Varying a minibinder against a DUF3168 protein

The target is a DUF3168 domain-containing protein from Actinomycetes.

Target sequence: MQAPADVEYLVREYLKPLAGVPVSSKMTNDKNFLVAFSLGGPEATLVSGRPRLVFDCYGEREALAIKLAQRVWGLVKGLDGLFLDGVQFYEVEANLPVNLPHPDKPTLFRYQFNAAIHVHHAVIA

Starting binder sequence: SISGVYVSEKLMKKLIDFVEENFNYEIWYKVVSEEQGIVAVIYKSKTEKKYIQAIFQKDGDLYIFSVFIQYGDDEGLSEEEIKILKKYIKEN

Predicted complex (target, then binder):
């Protein structure tokens, strides 16, 4: 029996070469960067499911944060149809990015969106 | 954390106040976007240097509710607080 794949990890790895900024699961000391993490934790994963992820797009100026958010949003929507490391990706439901400042980062701008990502584990043992 | 729980608009409004009134948090920032169907609230802890965020995303006549720590850490709400929230949602 194969354990469910870590969708959060796969999504971050997909974004790393494409986002044009550092991508991580937690805050960094960068000025323009993406933080992506899952809601609900790993015990909610199934053979087929819709894990929900949060995408925090930071920029040193608001225009940069908006541009990053729009780019990342499009990339995340582009997961539909991909097959990554034994996981088939289907439709992605994501809200448009919203300005949500980070209380501990007054000099940065943050645009956030979240996405429900439909996945199916194609290799089940 | 709590993720992906469906709530009515009426319950959403009650939950926003419930967190502030019952868990030693105060609202630090709130955004309502009817265009995007999003309500987001950032709460500041009154007793610790930490913040949590509640997100309500509209899906038809309901909202999908999630609450999590701002830093992507699972140390936001305690297990007892999560249990209290789940009970409150169930009862309302």
């Amino acid at each position: 029996m194969q354990a469910p794949a870590d969708v959060e990890y796969l999504v971050r790895e997909y974004l790393k070469p494409l986002a044009g900024v550092p991508v991580s699961s937690k805050m960094t000391n960068d000025k323009n960067f993406l933080v992506a993490f899952s809601l609900g934790g790993p015990e909610a994963t199934l053979v087929s499911g819709r894990p929900r992820l949060v995408f925090d797009c930071y920029g040193e100026r608001e225009a940069l944060a908006i541009k990053l958010a729009q780019r990342v949003w499009g990339l995340v929507k582009g997961l539909d149809g991909l097959f990554l490391d034994g996981v088939q990706f289907y439709e992605v439901e994501a809200n448009l990015p919203v300005n949500l400042p980070h209380p501990d980062k007054p000099t940065l701008f943050r645009y956030q969106f979240n996405a429900a990502i439909h996945v199916h584990h194609a290799v089940i043992a | 954390s709590i993720s992906g729980v469906y709530v009515s608009e009426k319950l959403m409004k009650k939950l926003i106040d419930f967190v502030e009134e019952n868990f030693n948090y105060e609202i630090w920032y709130k955004v309502v976007s009817e265009e995007q169907g999003i309500v987001a609230v950032i709460y500041k802890s009154k007793t610790e240097k930490k913040y949590i965020q509640a997100i309500f995303q509209k899906d038809g006549d309901l909202y999908i509710f999630s609450v999590f720590i701002q830093y992507g850490d699972d140390e936001g709400l305690s297990e007892e607080e999560i249990k209290i929230l789940k009970k409150y949602i169930k009862e309302n």

All structures and binding effects here are computed predictions, and experiments might show something different.

What does p.Gln70Glu, in a loop of the binder, do to the starting design? Predicted affinity rises. The glutamine forms a hydrogen bond with the target's Arg110, while the glutamate makes a salt bridge with it and also rests against target Pro103. The two side chains are similar in size, so pairing opposite charges is the likely benefit. This variant becomes the template, the design on which the next edit is made.

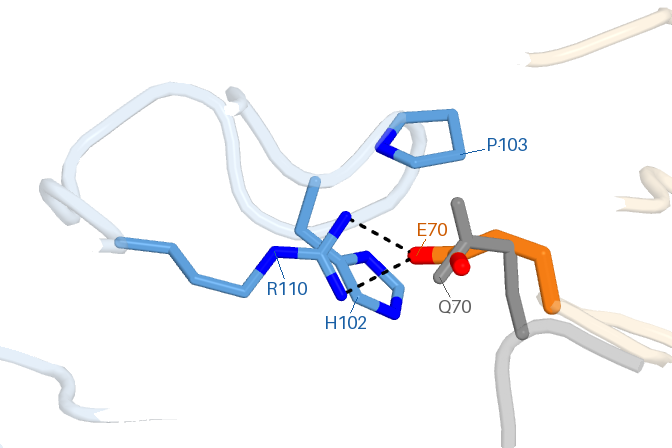
The p.Gln70Glu edit, with the old side chain in gray, the new one in orange, and target His102, Pro103 and Arg110 in blue. Each close-up shows one of several predicted models, with close polar atoms joined by dashes; only those that persist from model to model count as bonds in the text.

How does p.Tyr71Pro fare next door? Predicted affinity holds about level. The tyrosine lies against target His102 and Asp104, whereas the proline meets target Met27 and Phe37 and hydrogen bonds through its backbone to His102. The exchange seems to be an even one, and the template keeps Tyr71.

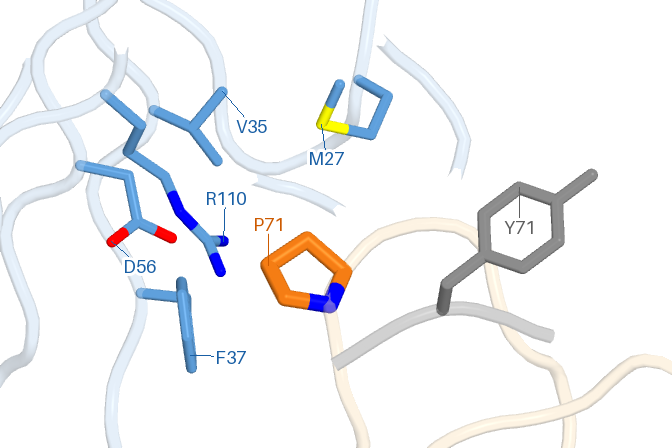
The p.Tyr71Pro edit near target Met27, Val35 and Phe37, with the old binder laid onto the new pose.

What about p.Asp73Phe, farther along the same loop? This step raises predicted affinity. The aspartate has no lasting contact with the target, but the phenylalanine ring settles against target Asp104, which binder Tyr71 now leaves. Binder Gln53 and Gln57 also gain hydrogen bonds to target Gln112 and Asn114, respectively. Added packing probably helps, as may removing a negative charge near an acidic residue. Phe73 joins the template.

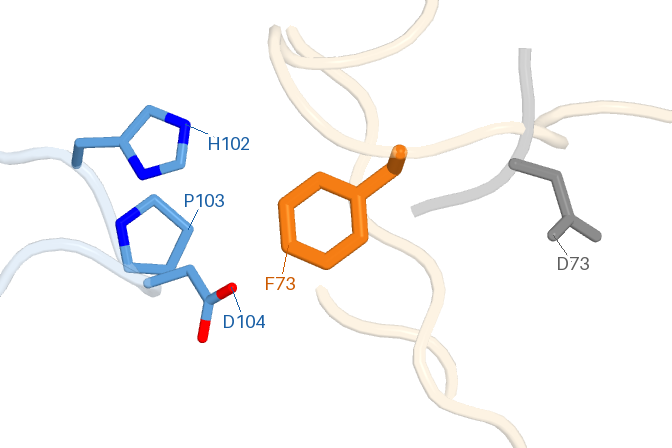
The p.Asp73Phe edit beside target His102, Pro103 and Asp104, with the old binder laid onto the new pose.

How does another binder loop respond to p.Gln36Tyr? Predicted affinity falls. The tyrosine keeps the glutamine's contact with target Leu96 and adds target Val98, so local packing does not explain the drop. Elsewhere, binder Gln57 loses its hydrogen bond to target Asn114 and binder Tyr71 comes away from target Phe33, suggesting that the bulky ring shifts the fit. Gln36 stays.

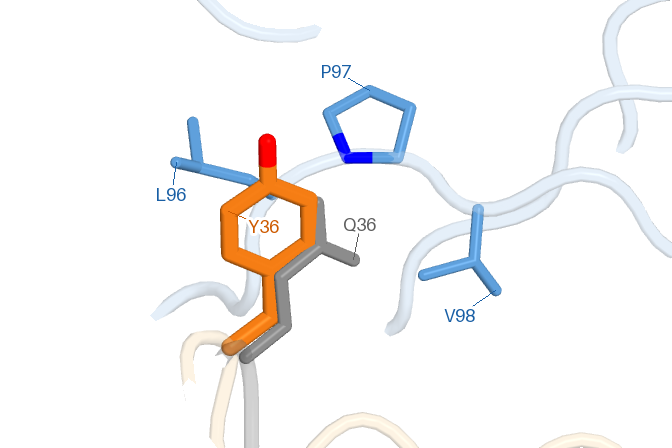
The p.Gln36Tyr edit alongside target Leu96, Pro97 and Val98.

What does p.Tyr71Pro do with Phe73 in place? This time, predicted affinity rises. In this template, Tyr71 lies against target Lys26, Phe33 and Val35 and hydrogen bonds to the backbone of Lys26. Proline trades those partners for target Met27 and Phe37, keeping a hydrogen bond from its own backbone to target His102. A compact nonpolar residue may suit the loop better now that Phe73 has taken over the contact with target Asp104. An edit's value can depend on its neighbors, and Pro71 is carried forward.

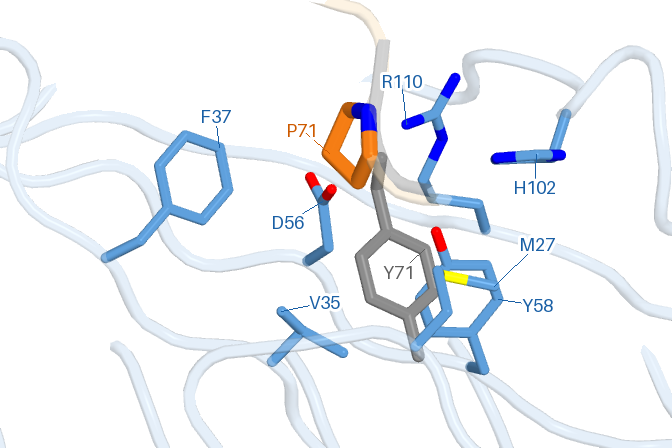
The p.Tyr71Pro edit among target Met27, Val35, Phe37 and His102.

What happens with p.Tyr51Met, on the binder's fourth strand? The result is a fall in predicted affinity. Both side chains touch target Pro103, although binder Glu70 loses its contact with target His102. Aromatic rings often stack well against proline, and a flexible methionine may be a poorer partner. The template retains Tyr51.

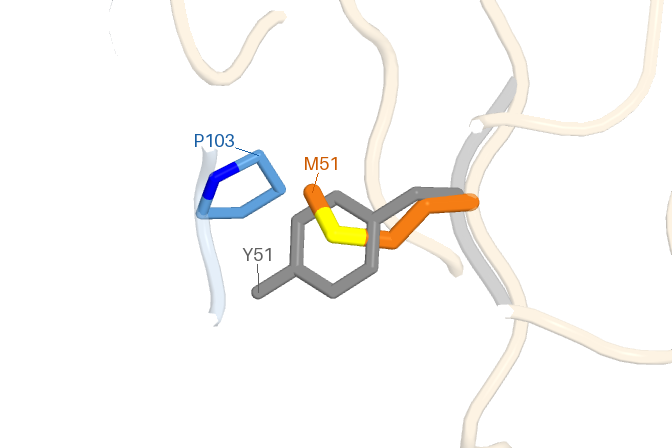
The p.Tyr51Met edit next to target Pro103.

And p.Gly72Arg, between the binder's Pro71 and Phe73? Predicted affinity falls sharply. Glycine only grazes target Met27, while arginine presses against Met27 and forms a salt bridge with target Asp104. Those gains look attractive, but binder Ile55, Ile64 and Glu70 lose touch with target Asn114, Arg52 and His102, respectively. Glycine can adopt backbone shapes that other residues find difficult, so a long side chain here may strain the loop. The edit is dropped.

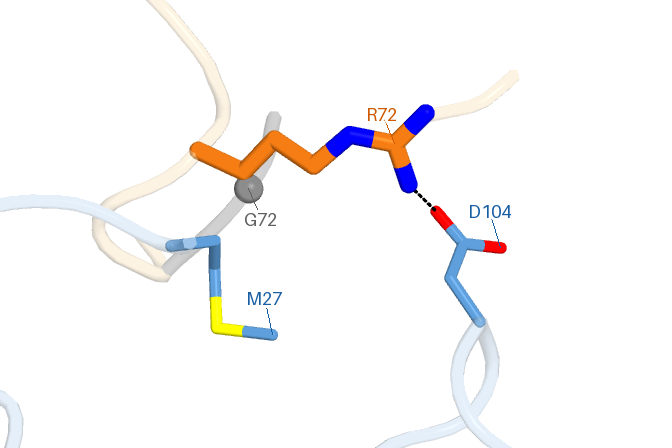
The p.Gly72Arg edit with target Met27 and Asp104.

Where does p.Phe73Thr lead? It lowers predicted affinity. The phenylalanine covers target Pro103 and Asp104, and the shorter threonine finds no stable partner on the target. Both are uncharged, so this step suggests that the ring's packing matters in its own right, beyond any benefit of removing the original aspartate. Phe73 remains.

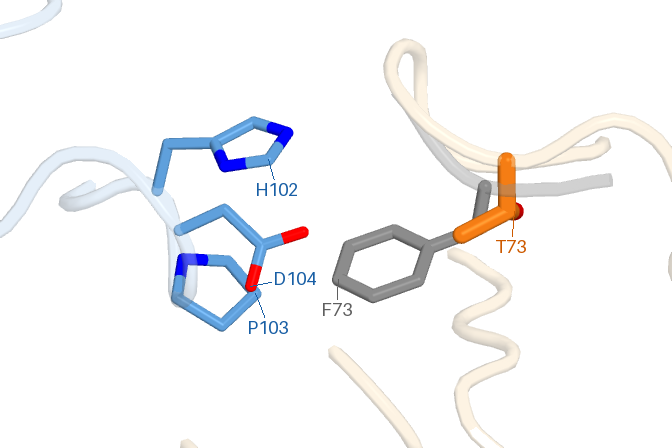
The p.Phe73Thr edit near target His102, Pro103 and Asp104.

Does shortening a side chain with p.Gln36Asn make a difference? Predicted affinity is essentially unchanged. Like glutamine, asparagine touches target Leu96 and Val98 and hydrogen bonds to the backbone of target Pro97, and it adds a bond to the backbone of Leu96. Either amide appears to suit this stretch of backbone better than tyrosine does. The template stays as it is.

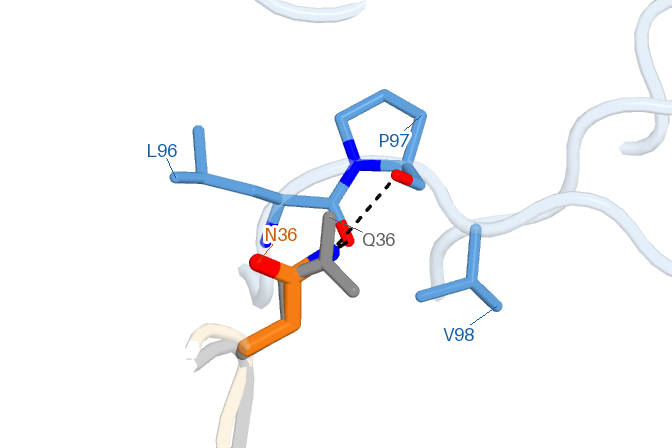
The p.Gln36Asn edit beside target Leu96, Pro97 and Val98.

What comes of p.Glu70Ser? There is a large fall in predicted affinity. Serine hydrogen bonds to target Asp56, Arg110 and Gln112 and touches target Phe37, but it gives up the salt bridge to Arg110 and the packing against target His102 and Pro103. Binder Pro71 also loses target Met27. Since glutamine and serine both trail glutamate, neutral hydrogen bonds seem a poor substitute for the charge pair. Glu70 is kept.

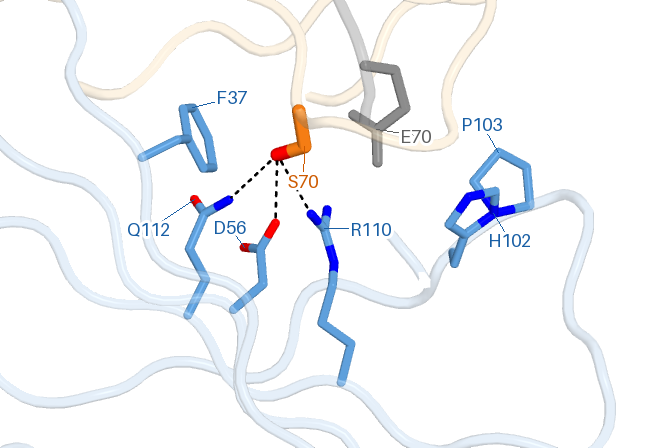
The p.Glu70Ser edit among target Phe37, Asp56, His102, Pro103, Arg110 and Gln112.

How does p.Pro71Val compare with the template? The two have about the same predicted affinity. Valine preserves the contacts with target Met27 and Phe37 and the backbone hydrogen bond to target His102, and it also reaches target Val35. The position therefore seems to call for a compact nonpolar side chain, with no special need for proline's ring. Pro71 stays in place.

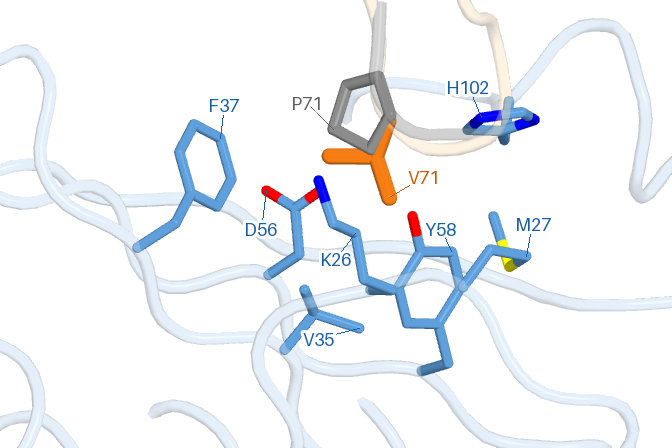
The p.Pro71Val edit near target Met27, Val35, Phe37 and His102.

What is the effect of p.Ile42Glu, on the binder's third strand? Predicted affinity goes down. Isoleucine sits against target Leu100 and Pro103, and glutamate holds on to Pro103 alone. Binder Trp28 also parts from target Pro101 and Pro103. A charged group is costly to shield from water, which probably makes it a poor match for this nonpolar patch. The template keeps Ile42.

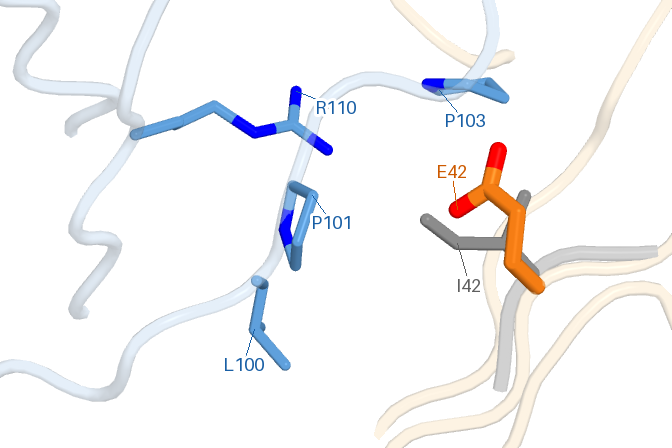
The p.Ile42Glu edit with target Leu100, Pro101, Pro103 and Arg110.

Does removing a hydroxyl from the first strand with p.Ser3Ala matter? Predicted affinity hardly moves. Serine and alanine both touch target Leu39, so the hydroxyl appears to add little against this nonpolar neighbor. The edit is not carried forward.

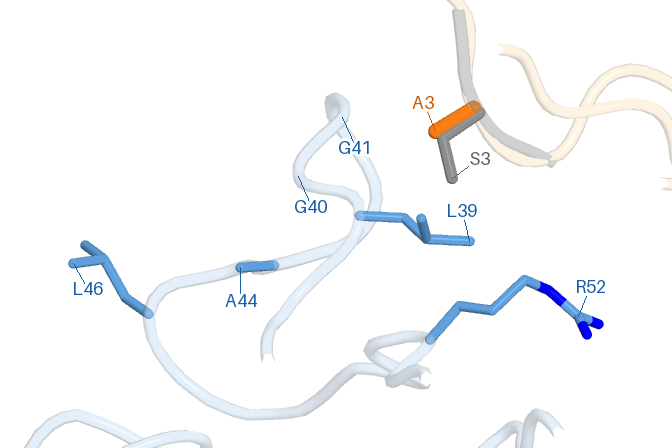
The p.Ser3Ala edit near target Leu39, Gly40 and Gly41.

What about p.Asn92Gln, at the binder's C terminus? This step leaves predicted affinity about where it is. Neither amide makes a persistent contact with the target, so the extra length presumably has nothing to act on. Asn92 remains.

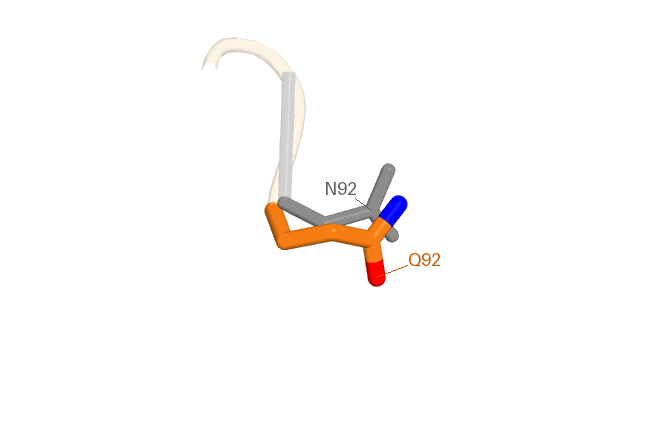
The p.Asn92Gln edit, with no target residue close enough to be drawn.

How does the much bulkier side chain of p.Ser3Trp fare? Predicted affinity shows no real change. Tryptophan keeps the contact with target Leu39 and extends to target Gly40. Meanwhile, binder Gln36 loses its hydrogen bond to the backbone of target Pro97, and binder Ile55 and Ile64 separate from target Asn114 and Arg52. These changes may cancel out, or each may count for little. The template retains Ser3.

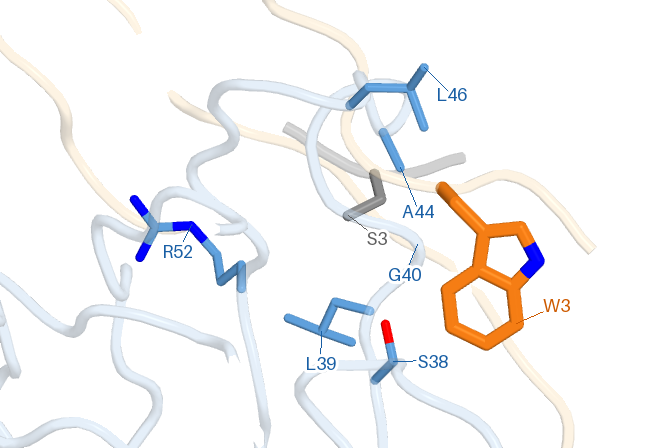
The p.Ser3Trp edit beside target Ser38, Leu39 and Gly40.

What does p.Ile82Glu do in the binder's second helix? Predicted affinity stays much the same. Neither residue engages the target in a sustained way, which probably explains why a substitution that is costly at binder position 42 passes unnoticed here. Ile82 is kept.

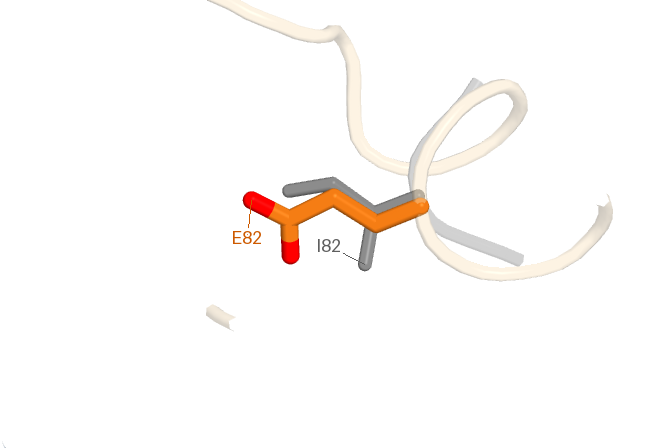
The p.Ile82Glu edit, with no target residue within drawing range.

And p.Tyr29Asn, on the binder's second strand? Predicted affinity is roughly unchanged. Tyrosine rests on target Leu100 and Pro101, while asparagine only brushes them. Binder Val31 picks up a contact with Leu100, which might compensate, but binder Trp28 and Phe73 lose target Pro101 and Pro103, respectively. The contacts do not fully explain this tolerance, and Tyr29 stays.

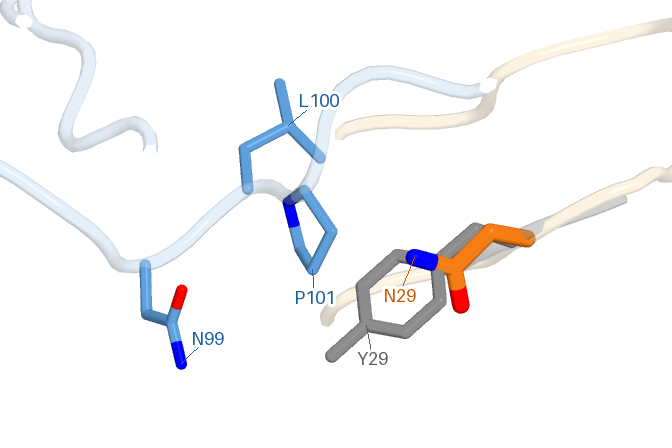
The p.Tyr29Asn edit alongside target Asn99, Leu100 and Pro101.

The best design overall is the template carrying p.Gln70Glu/p.Tyr71Pro/p.Asp73Phe. Its predicted affinity is far above that of the starting binder, and its interface is modelled with confidence.

Final binder sequence: SISGVYVSEKLMKKLIDFVEENFNYEIWYKVVSEEQGIVAVIYKSKTEKKYIQAIFQKDGDLYIFSVFIEPGFDEGLSEEEIKILKKYIKEN

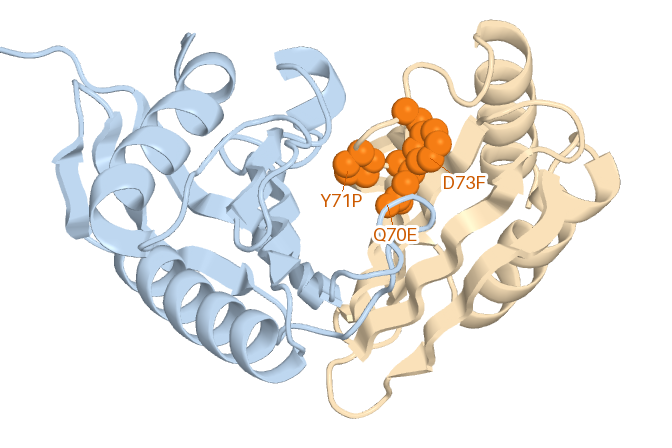
The whole final complex, with the target in pale blue, the binder in pale orange and the side chains that differ from the start as orange spheres.

The predictions favor a binder whose loop from position 70 to 73 is closely matched to the target. That means glutamate at 70 to pair with target Arg110, glycine at 72, and a large nonpolar side chain such as phenylalanine at 73 to cover target Pro103 and Asp104. With that ring present, a compact proline or valine at 71 suits target Met27 and Phe37.

Beyond the loop, they favor nonpolar cover for target Leu100 and Pro103, with binder Ile42 meeting both and the ring of binder Tyr51 lying on the proline. At binder position 36, glutamine or asparagine supplies an amide for the target backbone around Pro97. Binder Trp28 and Phe68 also sit in the interface, the first on target Pro101 to Pro103 and the second on target Phe37, Leu39 and Val54, although no edit tests them. Binder positions 3, 29, 82 and 92 tolerate the substitutions tried.

The changes to avoid, according to the predictions, are above all serine at binder position 70 and arginine at 72, followed by glutamate at 42, tyrosine at 36, methionine at 51 and threonine at 73. Several of these make new contacts while predicted affinity falls, so an added hydrogen bond or salt bridge is best weighed against what the rest of the interface gives up.